The target was the anti-sigma F factor antagonist from Clostridia: MSFIFNSKNRTLLVKITGELDLVTAKEFRERLDKAIDEMFTKNLFLDLTRVSFIDSSGLGVILGRYRKIQEKRGIMIIYGMNTNIKRILELSGILSIIPAFNSENEAWTYLERKSLKEA

The starting design was an 89-residue minibinder: MSAEEAVRKFLRELDEAERMIEENPELISPEDREIVMLLIENIRKNLREQVGKLPLEEFLRAFSNAIKALFNLIEELIEQKRKEEEEAQ

The two are predicted to dock like this:
């Protein structure tokens, strides 16, 4: 498993490659939390384009980070899911609380509209 | 175990999670409770919609993972609130 971090406008973009499971979840959580703190992150985008599998441990990390971003009054967004990953997240209920899109551009459009409403 | 038996088992686990949060309103914040309740209701809905449609093994794995993640979230939220209360003292 690997991941790439980019930061823009207090939004951390995380591109994840591989599997989010019991073996990888701890490192992912620790690295993500570190990046959120160091970059003064308010909003979080998870790019799941290259994610092939997620189990309960991975779901837990996603949910925990959602709570962390909510505490900061930020917005968490997911995009790039393949059909299998979308089904996993849908059946777990995550997609009922975290907005999801097909592309990064759609995620930015959503974030911009939400920010204008709250201003 | 049959598909219907599996649904009943998973629904009982979801009912247990709901009762714990409802009967102990101080365990987690109102905002976190709303999140947990939305997850529970969505998992219930998905259980009822998917029974008989997914192969039994896949059904068991998907919903076992979903419910395990839900309980792990609840435990994390309880611990987070406990730490916040200790810091406020």
């Amino acid at each position: 498993m690997s991941f790439i971090f980019n930061s823009k406008n207090r939004t951390l973009l995380v591109k994840i490659t591989g599997e989010l499971d019991l073996v990888t979840a701890k490192e992912f959580r620790e690295r993500l939390d570190k990046a959120i703190d160091e970059m003064f992150t308010k909003n979080l985008f998870l790019d799941l384009t290259r994610v092939s599998f997620i189990d309960s441990s991975g779901l837990g990390v996603i949910l925990g980070r959602y709570r962390k971003i909510q505490e900061k009054r930020g917005i968490m967004i997911i995009y790039g899911m393949n059909t299998n990953i979308k089904r996993i997240l849908e059946l777990s209920g995550i997609l009922s609380i975290i907005p999801a899109f097909n592309s990064e551009n759609e995620a930015w459009t959503y974030l911009e509209r939400k920010s204008l409403k709250e201003a | 175990m049959s598909a219907e038996e599996a649904v009943r088992k998973f629904l009982r686990e979801l009912d247990e999670a709901e009762r714990m949060i409802e009967e102990n309103p101080e365990l987690i914040s109102p905002e976190d409770r709303e999140i947990v309740m939305l997850l529970i209701e969505n998992i219930r809905k998905n259980l009822r919609e998917q029974v008989g449609k997914l192969p039994l093994e896949e059904f068991l794995r998907a919903f076992s993972n979903a419910i395990k993640a839900l309980f792990n979230l609840i435990e994390e939220l309880i611990e987070q609130k406990r730490k916040e209360e200790e810091e406020a003292q």

The site was mostly helical. Target Leu59, Leu63, Leu91 and Ile97 offered nonpolar surface around the small Ser92 and Gly93, while Ser56, Arg67 and Ser96 supplied polar groups. The binder faced them with its second and third helices. Every structure and outcome here came from computational prediction, and binding was never measured. Each mutant was compared with the parent, the best design up to that point, and its swaps were kept only if it ranked higher.

As a result of Leu38Thr, predicted affinity was neither gained nor lost. Leu38, on the binder's second helix, had rested against target Ile97, which the shorter threonine only grazed. That contact seemed to contribute little, and the starting design remained the parent.

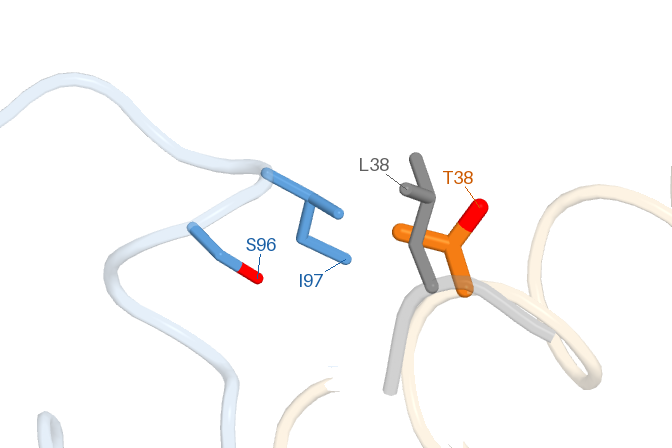
Leu38Thr beside target Ser96 and Ile97, with the old side chain in gray, the new one in orange and target residues in blue. Dashes in these pictures mark polar contacts in a single prediction; the discussion ignores those that don't recur across predictions.

The Leu39Phe mutant showed reduced binding in the prediction. Leu39, also on the second helix, had lain against target Leu63, Gly93 and Ile97. Phenylalanine kept these and reached Ser92, but binder Asn42 lost its hydrogen bond to target Ser96, and binder Ile43 came off Ser92. The ring probably made room for itself at its neighbors' expense.

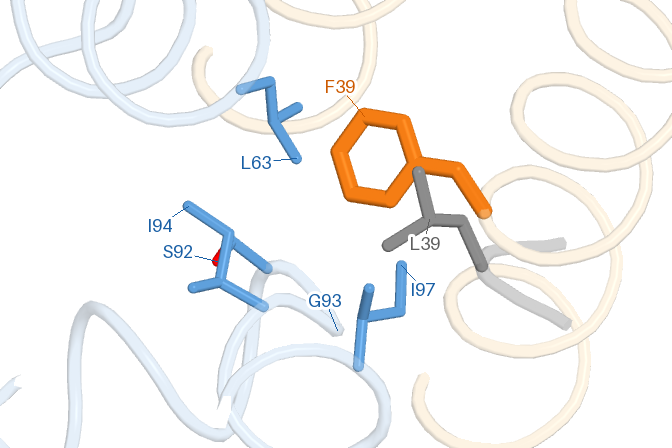
Leu39Phe among target Leu63, Ser92, Gly93, Ile94 and Ile97.

Predicted affinity after Asp32Glu, Gln50Met and Leu54Ile was greatly reduced. Glutamate preserved the salt bridge from the second helix to target Arg67. However, Met50 only brushed target Leu91, where glutamine had packed, and loop residue 54 lost its faint contact there. Looser packing around Leu91 may have mattered, although no swap was tested alone.

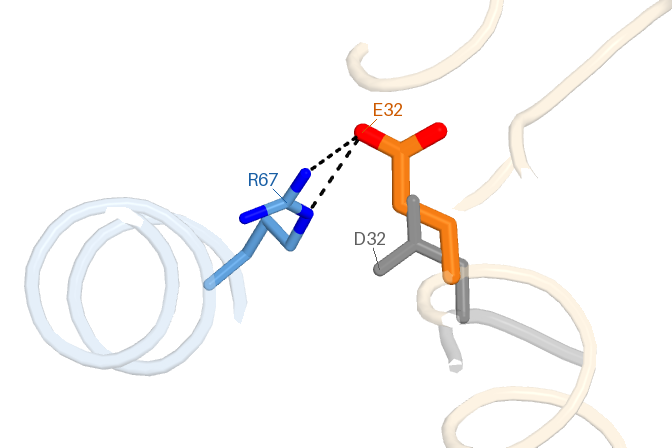
Asp32Glu beside target Arg67.

As a result of Leu77Ile, predicted affinity was gained. Both isomers leaned on target Arg67 from the third helix, but in the mutant binder Leu73 did so too. Arginine has a nonpolar stem beneath its charged tip, and the differently branched isoleucine may have let the helix settle against it. This mutant became the parent.

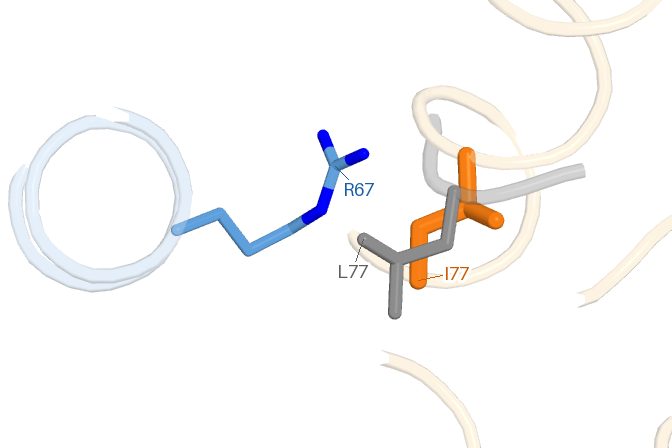
Leu77Ile beside target Arg67.

The Leu38Thr mutant of this new parent showed essentially unchanged predicted binding. This time threonine stayed packed against target Ile97, as leucine had. The outcome was similar whether that contact loosened or held, suggesting that position 38 did not need a large nonpolar side chain.

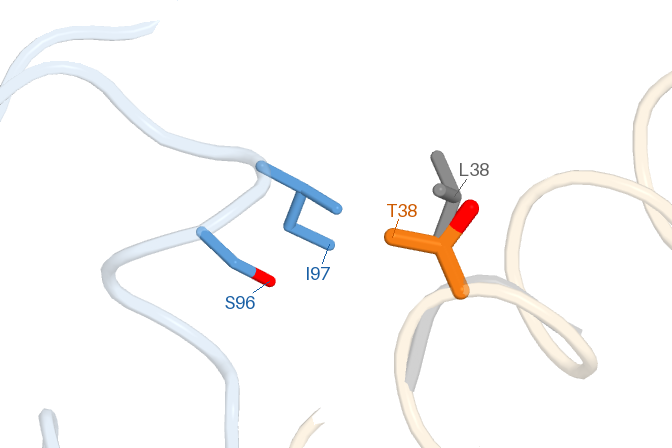
Leu38Thr near target Ser96 and Ile97.

Modelled affinity after Asp32Ala, Asn46Tyr and Phe63Met fell steeply. Alanine removed the salt bridge to target Arg67. Asn46, on the second helix, had hydrogen-bonded to the backbone of target Glu90 and Leu91, whereas tyrosine reached Gly93 and Ser96 instead. On the third helix, methionine scarcely met target Leu91, against which Phe63 had packed. New contacts elsewhere apparently failed to offset these losses, whose separate costs were unknown.

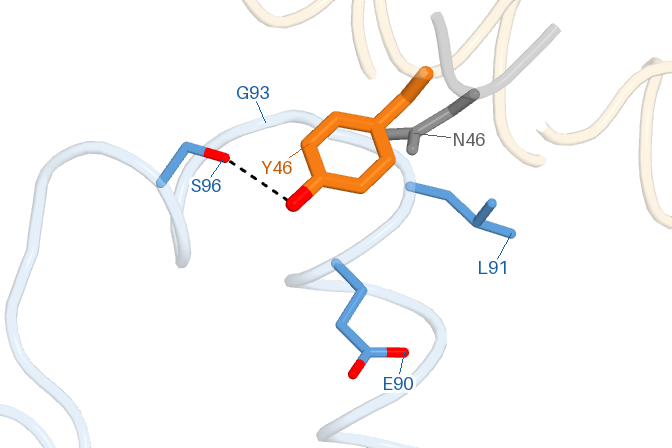
Asn46Tyr with target Glu90, Leu91, Gly93 and Ser96.

As a result of Asp32Gln, Ala62Gly and Ala66Leu, much of the predicted affinity was lost, and the binder could not be placed reliably. In the parent, Asp32 had paired with target Arg67, while third-helix Ala62 grazed target Leu91 and Ala66 sat against Ser92. A missing charge, a helix loosened by glycine and crowding by leucine were all plausible causes.

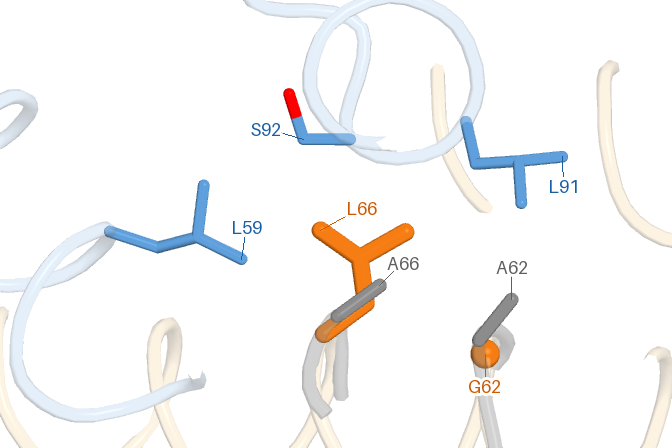
Ala66Leu and Ala62Gly with target Leu59, Leu91 and Ser92.

The mutant combining Leu38Thr, Leu47Ile and Glu76Lys showed improved predicted binding. The contacts did not explain why. Thr38 still met target Ile97, and position 47 had no consistent partner on the target before or after. On the third helix, Lys76 gave up glutamate's salt bridge to target Arg65 and lay near the like-charged target Arg29. Binder Asp32 and Leu39 also lost some packing. Since Leu38Thr alone had been neutral, the gain presumably involved the other swaps or the combination. All three joined Ile77 in the new parent.

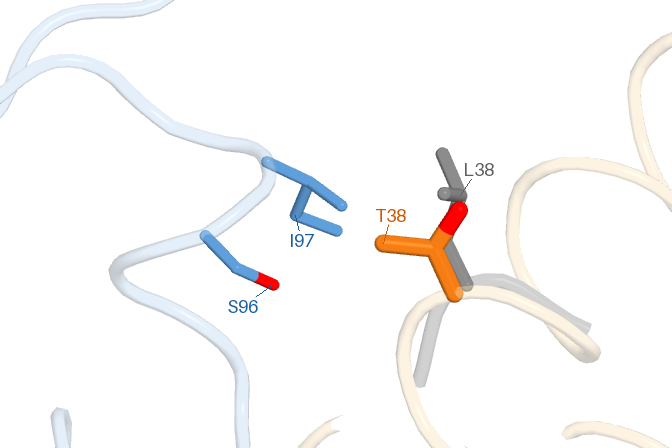
Leu38Thr alongside target Ser96 and Ile97.

Computed affinity after Phe63Trp, Lys76Tyr and Gln80Tyr was far lower. All three rings found partners from the third helix: Trp63 stayed on target Leu91, Tyr76 left target Arg29 for Gly64, and Tyr80 exchanged a hydrogen bond to target Arg67 for one to Glu71, packing against both. Yet binder Asn46 lost its packing and hydrogen bond with Leu91, and binder Leu73 came off Arg67. The added bulk may have shifted the binder out of its close fit.

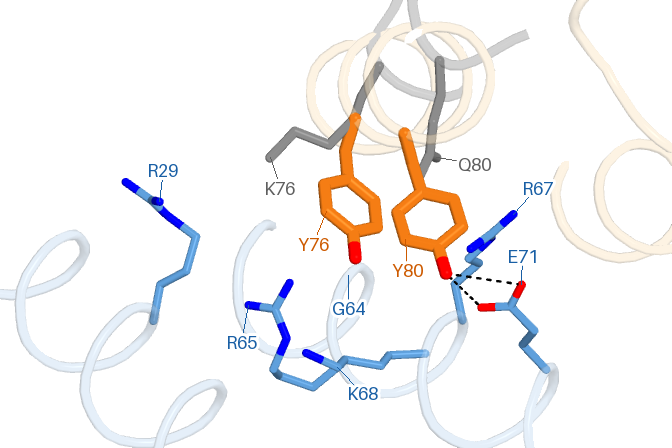
Gln80Tyr and Lys76Tyr with target Arg29, Gly64, Arg67 and Glu71.

As a result of Ile35Gln, Leu39Glu and Glu58Arg, predicted affinity dropped sharply, and no dependable arrangement of the complex emerged. Binder Ile35 had covered target Tyr66, Leu39 had covered target Leu63 and Gly93, and Glu58 had only skimmed target Arg87. Burying a charge at position 39 would likely be costly, though a polar residue at 35 or a positive charge near Arg87 could also have contributed.

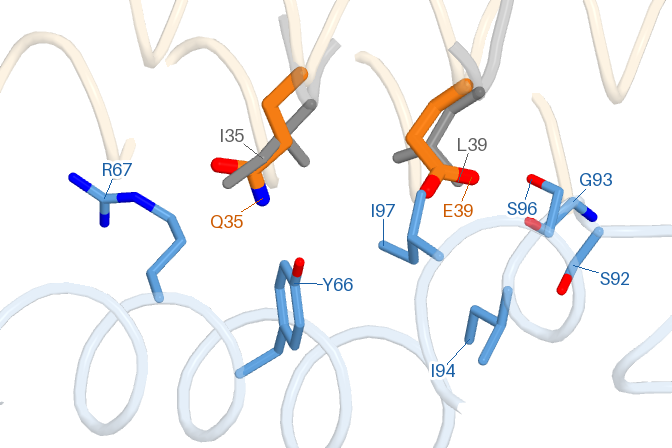
Leu39Glu and Ile35Gln laid onto the parent's pose, near target Tyr66, Gly93 and Ile97.

The mutant carrying Asn46Trp, Glu58Asp and Ile77Tyr showed greatly reduced predicted binding. Its placement was uncertain, leaving only the old contacts as a guide. Tryptophan was unlikely to reproduce the hydrogen bonds from Asn46 to the target backbone, and tyrosine may have been too large where Ile77 had met target Arg67. Position 58 had made only marginal contact.

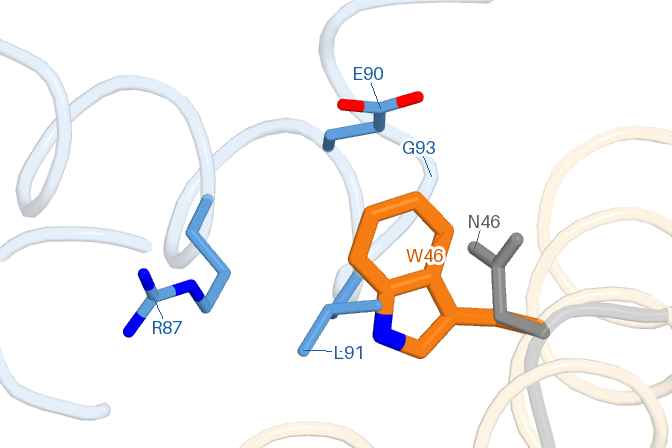
Asn46Trp laid onto the parent's pose, near target Arg87, Glu90, Leu91 and Gly93.

Expected affinity after Asp32Glu, Ile43Leu and Glu58Leu was much reduced. Glu32 kept the salt bridge to target Arg67, but its longer side chain approached the negative target Glu71. Leu43, on the second helix, still sat on target Ser92, and position 58 stayed peripheral. Elsewhere, binder Asn46 and Leu73 lost packing against target Leu91 and Arg67, respectively. Repulsion and a subtly altered fit may both have played a part.

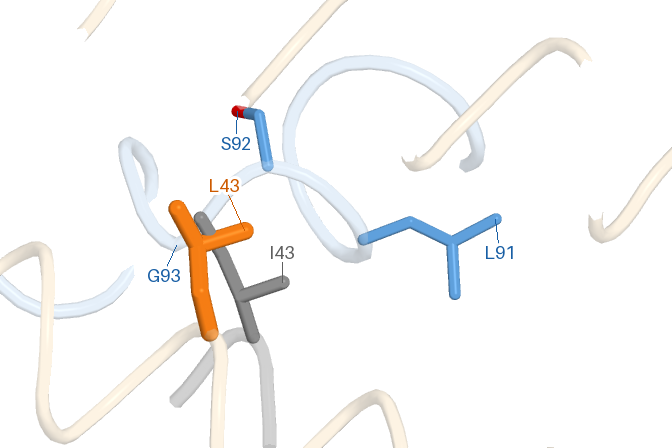
Ile43Leu with target Leu91, Ser92 and Gly93.

As a result of Ala69Tyr, predicted affinity declined. Ala69, on the third helix, had nestled against target Ser56 and Leu59. Tyrosine additionally reached target Leu63, Ser92 and Ile94 and hydrogen-bonded to the Ser92 backbone, but binder Leu73 lost its hold on target Arg67. Alanine probably allowed a close approach that was worth more than the extra contacts.

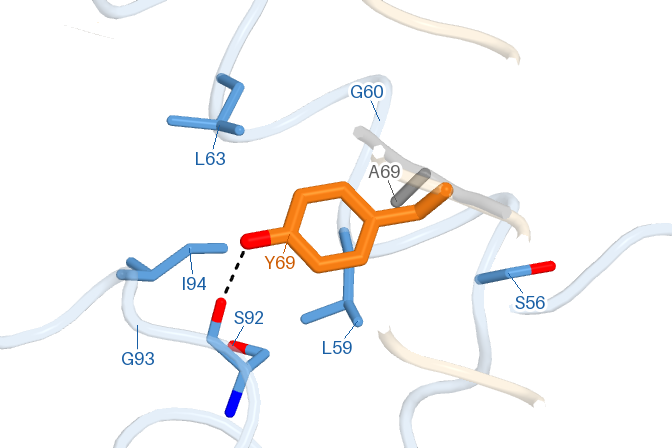
Ala69Tyr among target Ser56, Leu59, Leu63, Ser92 and Ile94.

The Ile43Tyr mutant showed far weaker predicted binding. Tyrosine retained isoleucine's packing against target Ser92 and added a hydrogen bond to its backbone. Although other contacts formed too, binder Asn46 no longer packed against target Leu91, nor binder Leu73 against target Arg67. This single swap suggested that the space over Ser92 could not take a ring without disturbing both helices.

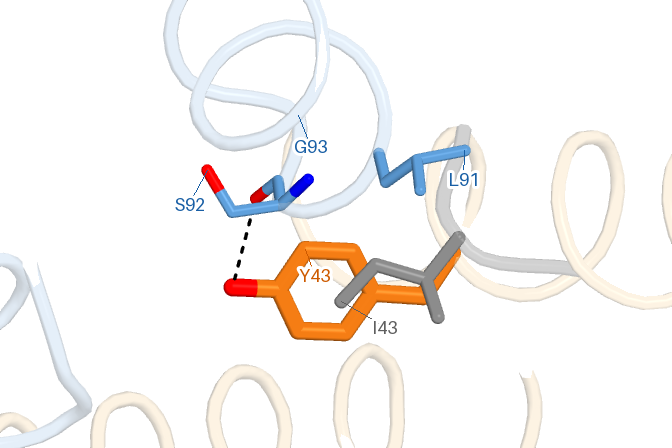
Ile43Tyr with target Leu91, Ser92 and Gly93.

Modelled affinity after Leu39Phe, Leu73Tyr and Lys76Ser was greatly reduced. Phe39 kept target Leu63 and Gly93 and added Ile94, Tyr73 kept leucine's contacts with target Leu63 and Arg67, and Ser76 removed the positive charge near target Arg29. These contacts offered no clear explanation. Leu39Phe had been unfavorable alone in the starting design, so crowding by two rings around Leu63 was one possibility.

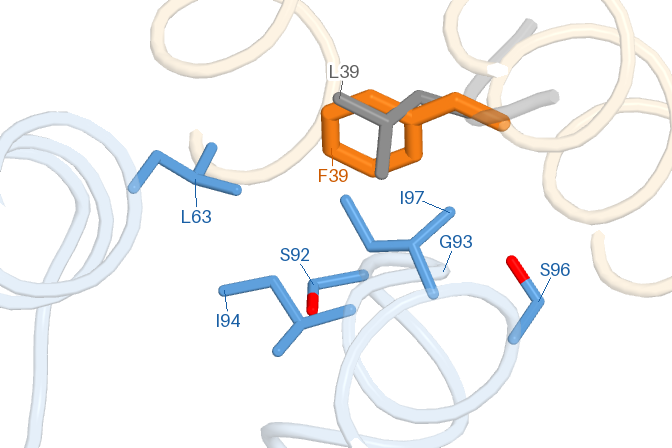
Leu39Phe with target Leu63, Gly93, Ile94 and their neighbors.

As a result of Ile77Asp, predicted affinity decreased. Aspartate replaced isoleucine's packing against target Arg67 with a salt bridge, while binder Gln80 lost its hydrogen bond to that arginine. Charged groups must shed water to pair, and binder Asp32 already supplied a countercharge, so nonpolar contact seemed the better use of position 77.

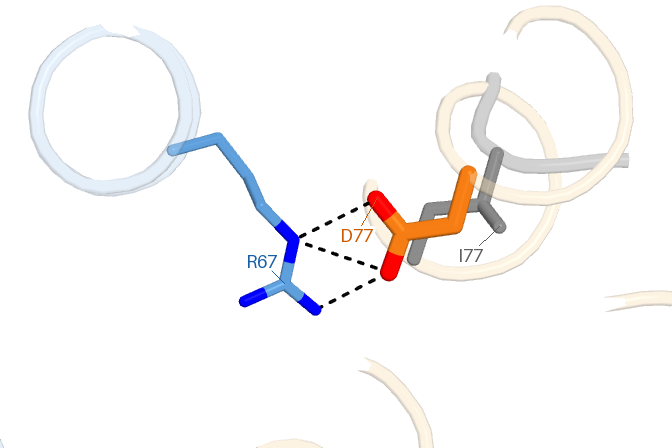
Ile77Asp beside target Arg67.

The mutant with Ile43Asn, Leu73Pro and Gln80Met showed much poorer predicted binding. Asn43 traded packing against target Ser92 for a hydrogen bond to its backbone. Pro73 still touched target Leu63 and Arg67, but Met80 lost glutamine's hydrogen bond to Arg67, and binder Ile77 also came away from it. Proline lacks a backbone amide hydrogen and may have distorted the third helix, though its share of the loss was not isolated.

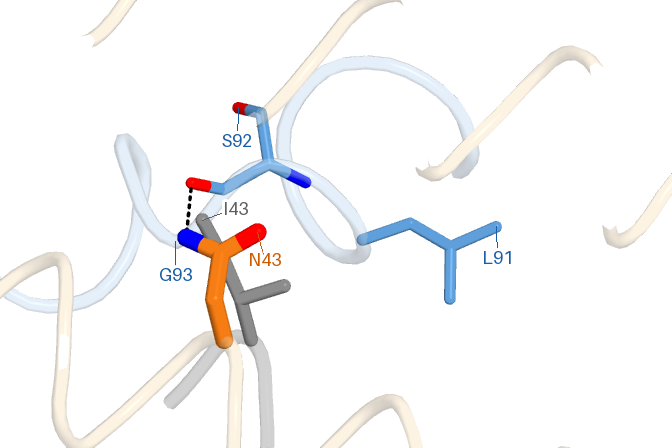
Ile43Asn with target Leu91, Ser92 and Gly93.

The best design overall carried Leu38Thr, Leu47Ile, Glu76Lys and Leu77Ile. It ranked far above the start, and its interface was predicted with confidence.

Its sequence was: MSAEEAVRKFLRELDEAERMIEENPELISPEDREIVMTLIENIRKNIREQVGKLPLEEFLRAFSNAIKALFNLIEKIIEQKRKEEEEAQ

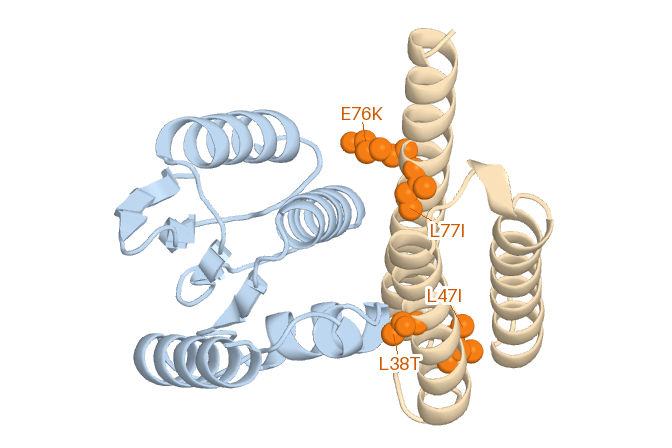
The whole final complex, with the target in pale blue, the binder in pale orange and side chains that differ from the start as orange spheres.

Taken together, the predictions favored two closely seated helices. On the binder's second helix, this meant medium-sized nonpolar side chains: Ile35 against target Tyr66, Leu39 against target Leu63 and Gly93, and Ile43 against target Ser92. Compact amides supplied the hydrogen bonds, from Asn42 to target Ser96 and from Asn46 to the backbone of target Glu90 and Leu91. Position 38 accepted either leucine or threonine.

On the third helix, the favored design kept Phe63 against target Leu91 and small alanines at 66 and 69. It surrounded target Arg67 with nonpolar Leu73 and Ile77, a hydrogen bond from Gln80 and a salt bridge from second-helix Asp32. Binder Ile47 and Lys76 were supported only as part of a combination.

The clearest things to avoid were aromatic rings at binder positions 39, 43 and 69, and aspartate at 77. With less certainty, because the swaps came in groups, the predictions also disfavored replacing Asp32 or Asn46, placing a charge at 39, and putting glycine or proline in the third helix. They generally favored preserving the fit around target Leu91, Ser92 and Arg67 over adding contacts with larger side chains.